# Editing an antibody Fv against Halorhodospira FliT

Target, flagellar protein FliT: MAGGEGSGGGEERAAVAVTARRLRELSRQMRRCAEAGDWDGVMERNGLREKQARQLPEDPNHPGADLARQALAESLECDRAVRAWMEAERDRLGAASRDEHHQREARDAYSRYSD

Starting Fv: VH: EVQLVESGGGLVQPGGSLRLSCAASGFTFSSYAMNWVRQAPGKGLEWVGEIRNKANSYTTHYAESVKGRFTISRDDSKNSLYLQMNSLKTEDTAVYYCARASLISGDDSLTGLGFTPWGQGTTVTVSS VL: DIVMTQTPLSLSVTPGQPASISCKSSQSLLGSNNFTSLNWVLQKPGQSPQRLIYEVDNRASGVPDRFSGSGSGTDFTLKISRVEAEDVGVYYCMQDLSGVTFGQGTKLEIK

The two are predicted to dock like this:
Amino acid sequence: MAGGEGSGGGEERAAVAVTARRLRELSRQMRRCAEAGDWDGVMERNGLREKQARQLPEDPNHPGADLARQALAESLECDRAVRAWMEAERDRLGAASRDEHHQREARDAYSRYSD
Amino acid sequence: EVQLVESGGGLVQPGGSLRLSCAASGFTFSSYAMNWVRQAPGKGLEWVGEIRNKANSYTTHYAESVKGRFTISRDDSKNSLYLQMNSLKTEDTAVYYCARASLISGDDSLTGLGFTPWGQGTTVTVSS
Amino acid sequence: DIVMTQTPLSLSVTPGQPASISCKSSQSLLGSNNFTSLNWVLQKPGQSPQRLIYEVDNRASGVPDRFSGSGSGTDFTLKISRVEAEDVGVYYCMQDLSGVTFGQGTKLEIK
């Protein structure tokens, strides 16, 4: 009964851990892209992250279900941080009044990103 | 808009030297690794080398065909990438492109994502 | 160095017909964390190269959905479901796992 611990379940959990690491790495890249003003890069990393997230288990009894929930929560926190960065950058550029091009780029990226 | 514009190409004799520049605009240049790629007339693309950002100590890597003759540098305060070409050979004749790595350099384990954008290119002709 | 081999080196395609380009690498392009460092680059006549597909199967911004990438490990394919006149140019596969190397290029022409 309990003798099967760590066989198939350990491998299934380890695969989720790899996906979670990829999601974290993509989220770091998204934040760096936002800080660099690379809104196409934010969108590209988000697309890659969505593809990776589809590999996470949906079954709450899966051996890696807790890791999946944590990875998704971390991804949502990244979304909030990137959105906050974009909104702050838009406000800063608007207050400066000198760069209409940057405001258009930030609004376009925000619109596509946050849909 | 994100742009890369190369300049400094021209005609030079074998054994000569030439310095190419790439001016970047529309993005935070200092965050990205930068690349040079060349294309000989009628031929395919050949990577020349890269320079990483300040966070990665501006490390450089070169294709074997140019090691010891070419030096890549950057000036982040001028948003500029450079290629110093010494001891030029006729086989160095090509259009030279600068290209931005899509990955922002850092401690991430990700590789790939290719290059975007690319510049328009500048032509180097090495001929007697 | 990782050698990239494309086939065919030249294609002539009737508009509206599919096209397929193969790229093989001399070693696996699967990196750490199971990302694969394989990209496709298009150079249209008289233009600079442009990123077409990144990380095997992701279309770059503005690339029509008739373009698709697939493959894993050492074997990769670029497909165009219905070739249009604006698709003419030279297609390169490109690895950026260890240094950077390109395939020889595949010239696509309209028949």

The site is a helical surface of FliT. The starting heavy chain lies against target Q29, R32, A36 and D38, and the light chain against R22, E44, L48 and K51. Binder residues are marked heavy or light, and unmarked residues are the target's. Numbering is sequential along each chain. All structures and binding effects come from computation rather than experiment.

## 1. Heavy D107E, light Y54K

Heavy D107 forms a salt bridge with R32, and light Y54 rests against E44 and L48. In predicted binding, the advantage goes to the starting design. Light K54 pairs with E44 but leaves L48, and heavy positions 107 and 108 lose their R32 bridges, which probably outweighs the gain.

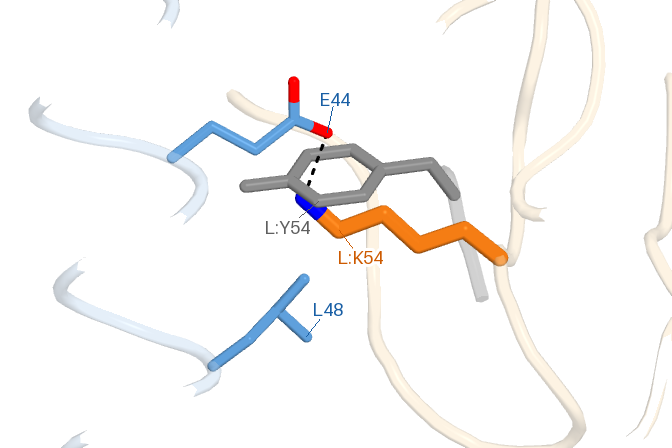
Light Y54K near E44 and L48, with the old side chain gray, the new one orange and target residues blue. Only one of the repeated predictions is pictured each time, with dashes for its possible hydrogen bonds; only those that persist from model to model count as bonds in the text.

## 2. Heavy S109T and L110Y, light E55D and N58F

Light N58 contacts L48 and hydrogen-bonds to K51, while the others make little or no contact. The mutant is predicted to engage FliT far less strongly. Heavy Y110 reaches R22 and light D55 pairs with K51, but light F58 cannot keep the hydrogen bond. The pose shifts and sheds contacts around C33, A36 and D38, a possible cause.

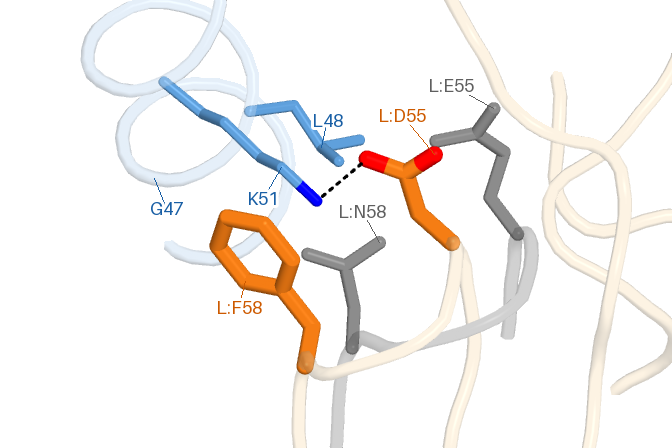
Light N58F and E55D with G47, L48 and K51.

## 3. Heavy L113T, light F35T

Heavy L113 sits against L48, and light F35 against R22 and L26. With both threonines, the Fv likely ranks above the start, and it becomes the working design. The smaller residues touch less, but in a shifted pose heavy L103 settles onto R45 and L48, and heavy I104 onto Q29. Removing bulk may permit this reseating.

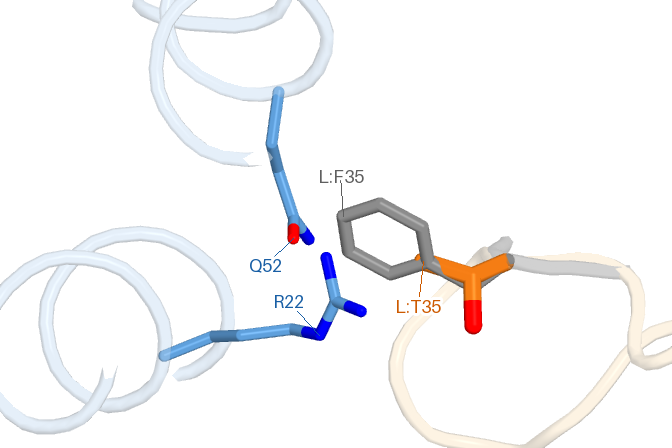
Light F35T near R22 and Q52, with the old binder overlaid on the new pose.

## 4. Heavy A33S, L103G and I104A, light N33D

Heavy A33 makes no steady contact, heavy L103 covers R45 and L48, heavy I104 meets Q29 and R32, and light N33 meets R22 and Q52. Together the edits are a predicted setback. Light D33 gains an R22 salt bridge, but the pose moves, plausibly because glycine cannot replace the leucine's packing.

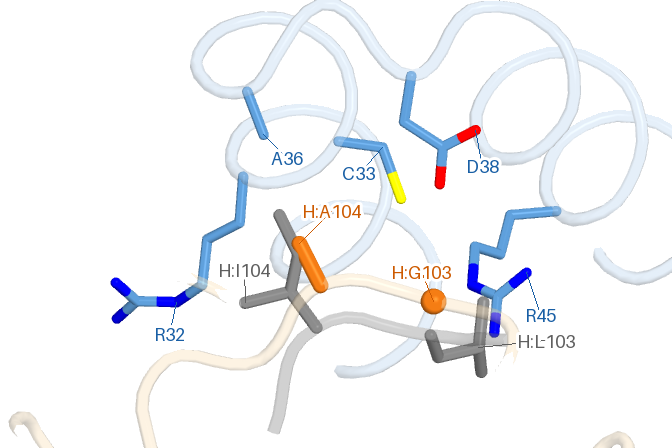
Heavy I104A and L103G near R32, C33 and R45, with the old binder overlaid on the new pose.

## 5. Heavy S31N and D107S

Heavy S31 has no stable partner, and heavy D107 only grazes R21. The edits leave computed binding about level, so the working design stays. Neither new residue holds a contact, suggesting both positions are peripheral in this pose.

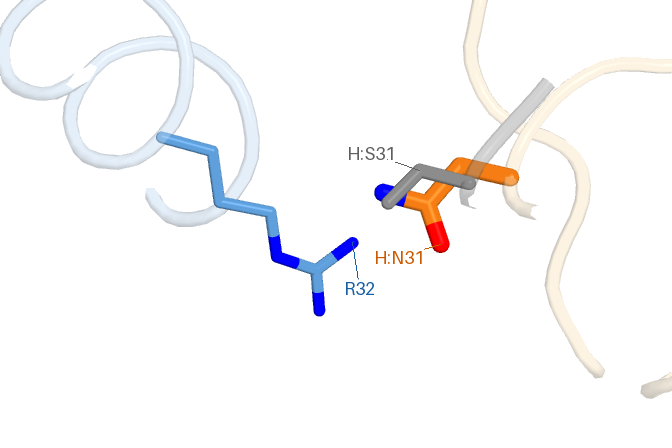
Heavy S31N with R32.

## 6. Heavy S102K, light Y54H

Heavy S102 makes a backbone hydrogen bond with R45, and light Y54 covers E44 and L48. The predicted advantage lies with the working design, by a wide margin. No reliable pose emerges, so repulsion between the lysine and R45 is only a conjecture.

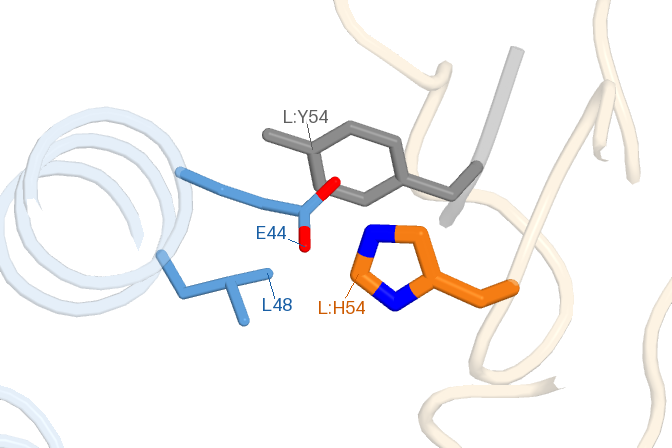
Light Y54H with E44 and L48.

## 7. Light E55Y and D57Y

Both acids pair with K51, and light E55 also bridges to R22. The mutant is expected to engage FliT much more weakly. Its placement is uncertain, but neutral tyrosines cannot form those salt bridges, a likely cost.

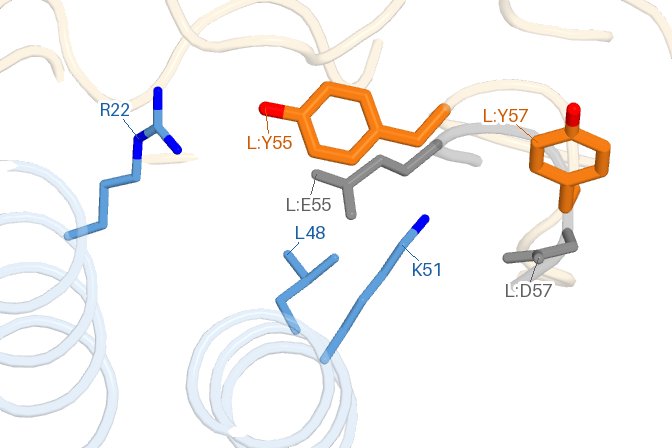
Light E55Y and D57Y with R22, L48 and K51.

## 8. Heavy L110E, light N34T

Heavy L110 lies against E25 and L26, while light N34 brushes Q55. The mutant likely ranks far below the working design. Heavy E110 puts negative charge beside E25, and repulsion may drive the shift that separates heavy L103 from L48 and light N33 from R22 and Q52.

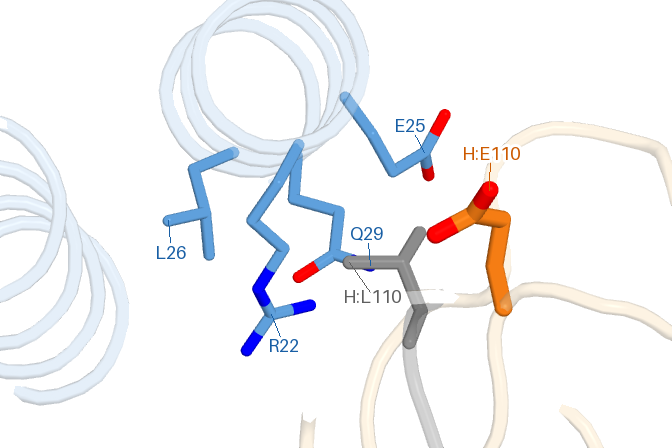
Heavy L110E among R22, E25, L26 and Q29.

## 9. Heavy L103Q and I104Q

Heavy L103 rests on R45 and L48, and heavy I104 on Q29 and R32. The glutamines are a setback for modelled binding. Heavy Q103 turns to hydrogen-bond with Q29 and R32, while heavy Q104 hardly makes contact. The polar bonds apparently do not repay the lost hydrophobic packing.

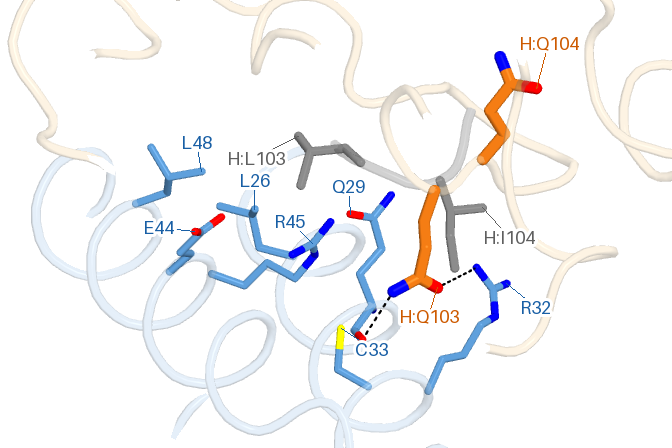
Heavy L103Q and I104Q with Q29, R32, R45 and L48.

## 10. Heavy Y32I, R100D and S109G, light S61Y

Heavy S109 has a backbone hydrogen bond with R22, and the others touch FliT faintly at most. The combination severely impairs predicted binding and yields no dependable pose. The sparse original contacts do not explain so large a loss, though the heavy CDR-H3 loop might change shape.

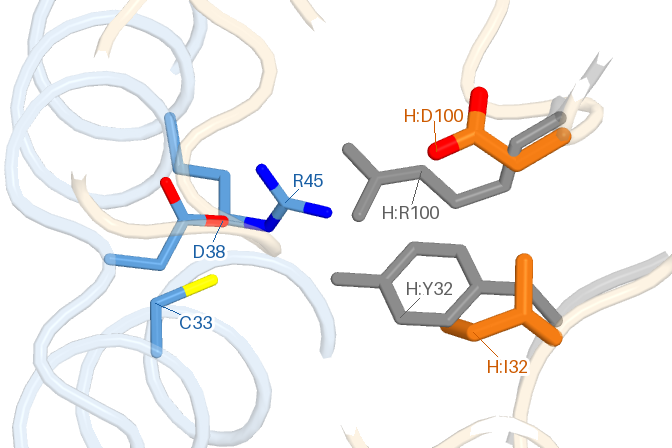
Heavy Y32I and R100D near C33, D38 and R45, with the mutant overlaid on the earlier pose.

## 11. Heavy I104A and D107E, light N34L and N58Y

Heavy I104 contacts Q29 and R32, while the other three only skim the target. The computed comparison favors the working design. Light L34 gains A15 and V18, and light Y58 gains G47, whereas heavy A104 keeps only its backbone bond to Q29. These mostly added contacts do not explain the decline.

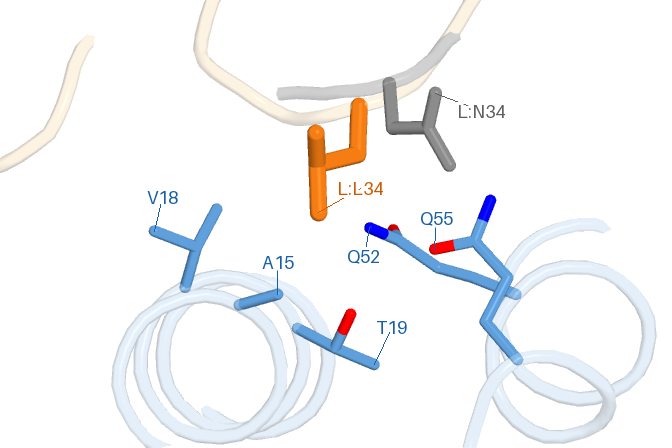
Light N34L with A15, V18 and Q55.

## 12. Heavy L103R and L110F

Heavy L103 covers R45 and L48, and heavy L110 covers E25 and L26. The mutant is predicted to bind less strongly. In a shifted pose, heavy F110 spans R22, L26 and Q29, but heavy R103 scarcely touches FliT. A positive side chain probably fits poorly beside R45.

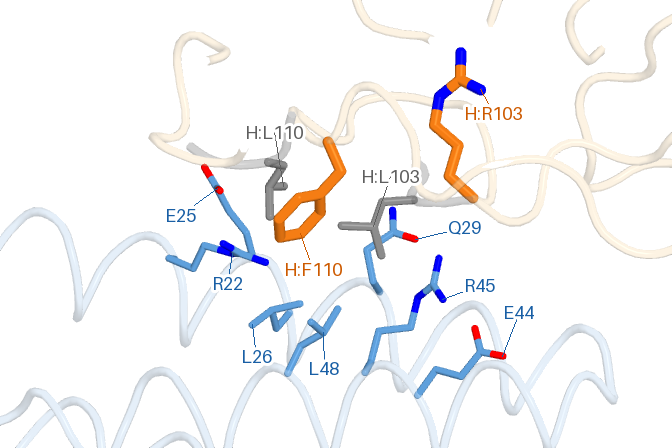
Heavy L110F and L103R with R22, L26, Q29 and R45.

## 13. Heavy Y32R, L103Y and S109T, light Y54L

Heavy Y32 grazes R45, heavy S109 bonds with R22, and heavy L103 and light Y54 both contact L48. The mutant likely ranks below the working design. Light L54 preserves its packing, but heavy R32 approaches the like-charged R45, heavy Y103 moves to Q29, and heavy T109 loses the R22 bond. Any of these could contribute.

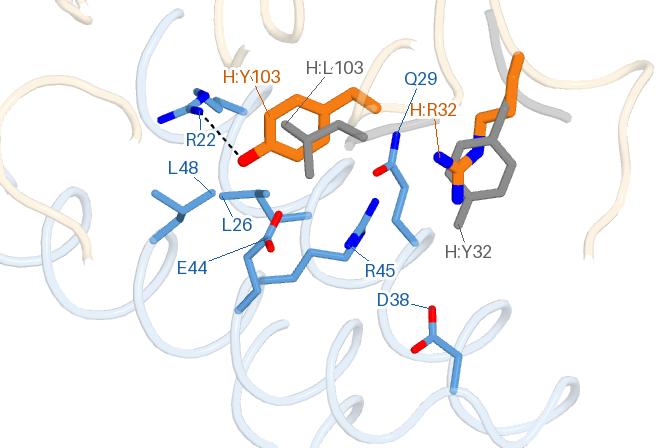
Heavy L103Y and Y32R with Q29, D38, R45 and L48.

## 14. Heavy L103I, light S32T, N33W and S61R

Heavy L103 meets R45 and L48, light N33 meets R22 and Q52, and the two serines brush V18 and D40. The edits are a large predicted setback. Light R61 pairs with D40, but light W33 loses the Q52 bond and heavy I103 retains little contact. Shape, beyond hydrophobicity, may matter at heavy 103.

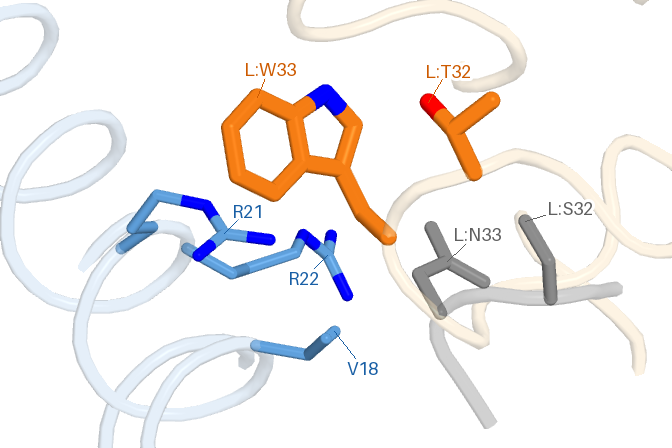
Light N33W and S32T with V18, R21 and R22.

## 15. Heavy I104A, D107E and D108L, light N33D

Heavy I104 contacts Q29 and R32, the two aspartates are largely unengaged, and light N33 meets R22 and Q52. This set improves predicted binding and becomes the working design. Heavy L108 lies across R21, R22 and E25, while light D33 adds an R22 salt bridge and keeps the Q52 bond. Both plausibly help, but neither is tested alone, and all edits except heavy D108L also occur in lower-ranked mutants.

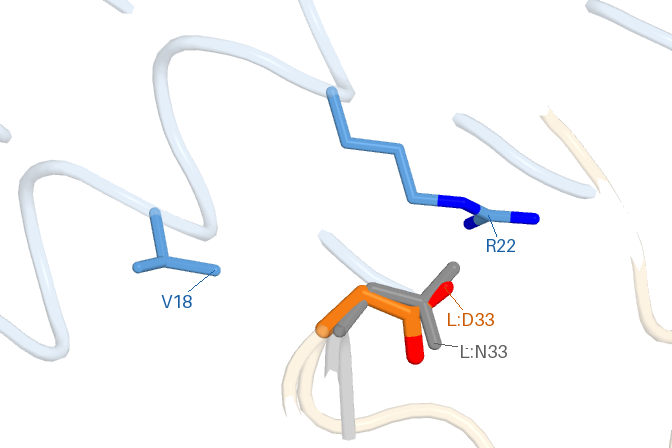
Light N33D with V18 and R22.

## 16. Light E55R and D57I

Both acids form salt bridges with K51. The working design holds a large predicted advantage. The mutant cannot be placed reliably, but removing both of K51's acidic partners and adding positive charge is a likely cause.

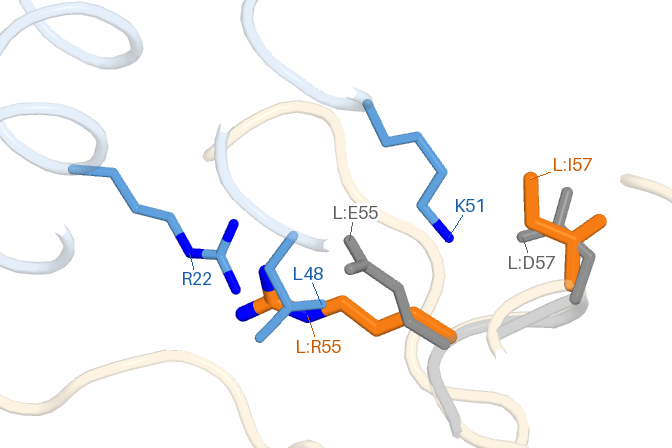
Light E55R and D57I near R22, L48 and K51, with the mutant overlaid on the earlier pose.

## Final design

The best design combines mutants 3 and 15: heavy I104A, D107E, D108L and L113T with light N33D and F35T. It is predicted to bind far better than the start, with a confidently modelled interface.

Final Fv: VH: EVQLVESGGGLVQPGGSLRLSCAASGFTFSSYAMNWVRQAPGKGLEWVGEIRNKANSYTTHYAESVKGRFTISRDDSKNSLYLQMNSLKTEDTAVYYCARASLASGELSLTGTGFTPWGQGTTVTVSS VL: DIVMTQTPLSLSVTPGQPASISCKSSQSLLGSDNTTSLNWVLQKPGQSPQRLIYEVDNRASGVPDRFSGSGSGTDFTLKISRVEAEDVGVYYCMQDLSGVTFGQGTKLEIK

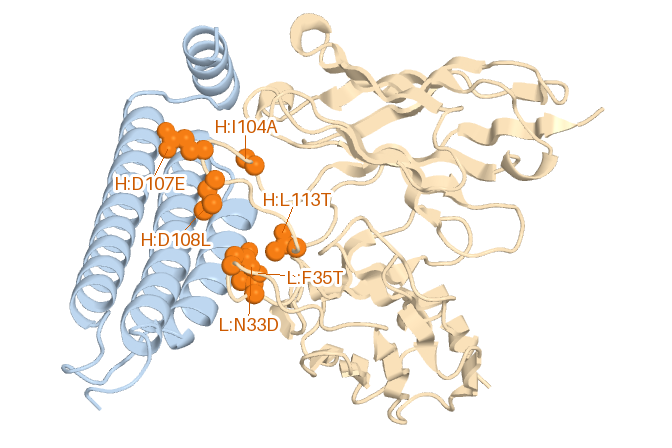
The final complex, with FliT pale blue, the Fv pale orange and side chains that differ from the start as orange spheres.

## What FliT wants from a binder

The predictions favor light-chain charges that complement the target: acids at light 55 and 57 for K51, aspartate at light 33 for R22, and light R51 opposite E44. They also favor leucines at heavy 103, 108 and 110, which can lie against L26, L48 and the aliphatic stems of R21, R22, E25 and R45. Light Y54 adds packing over E44 and L48. Smaller residues suffice at light 35, heavy 113 and heavy 104, whose bond to Q29 uses the backbone.

The predictions disfavor removing K51's acidic partners, placing like charges beside E25 or R45, and replacing heavy L103 or light Y54. Extra contacts alone do not ensure better predicted binding. Because every mutant combines edits, these preferences for single positions remain inferences.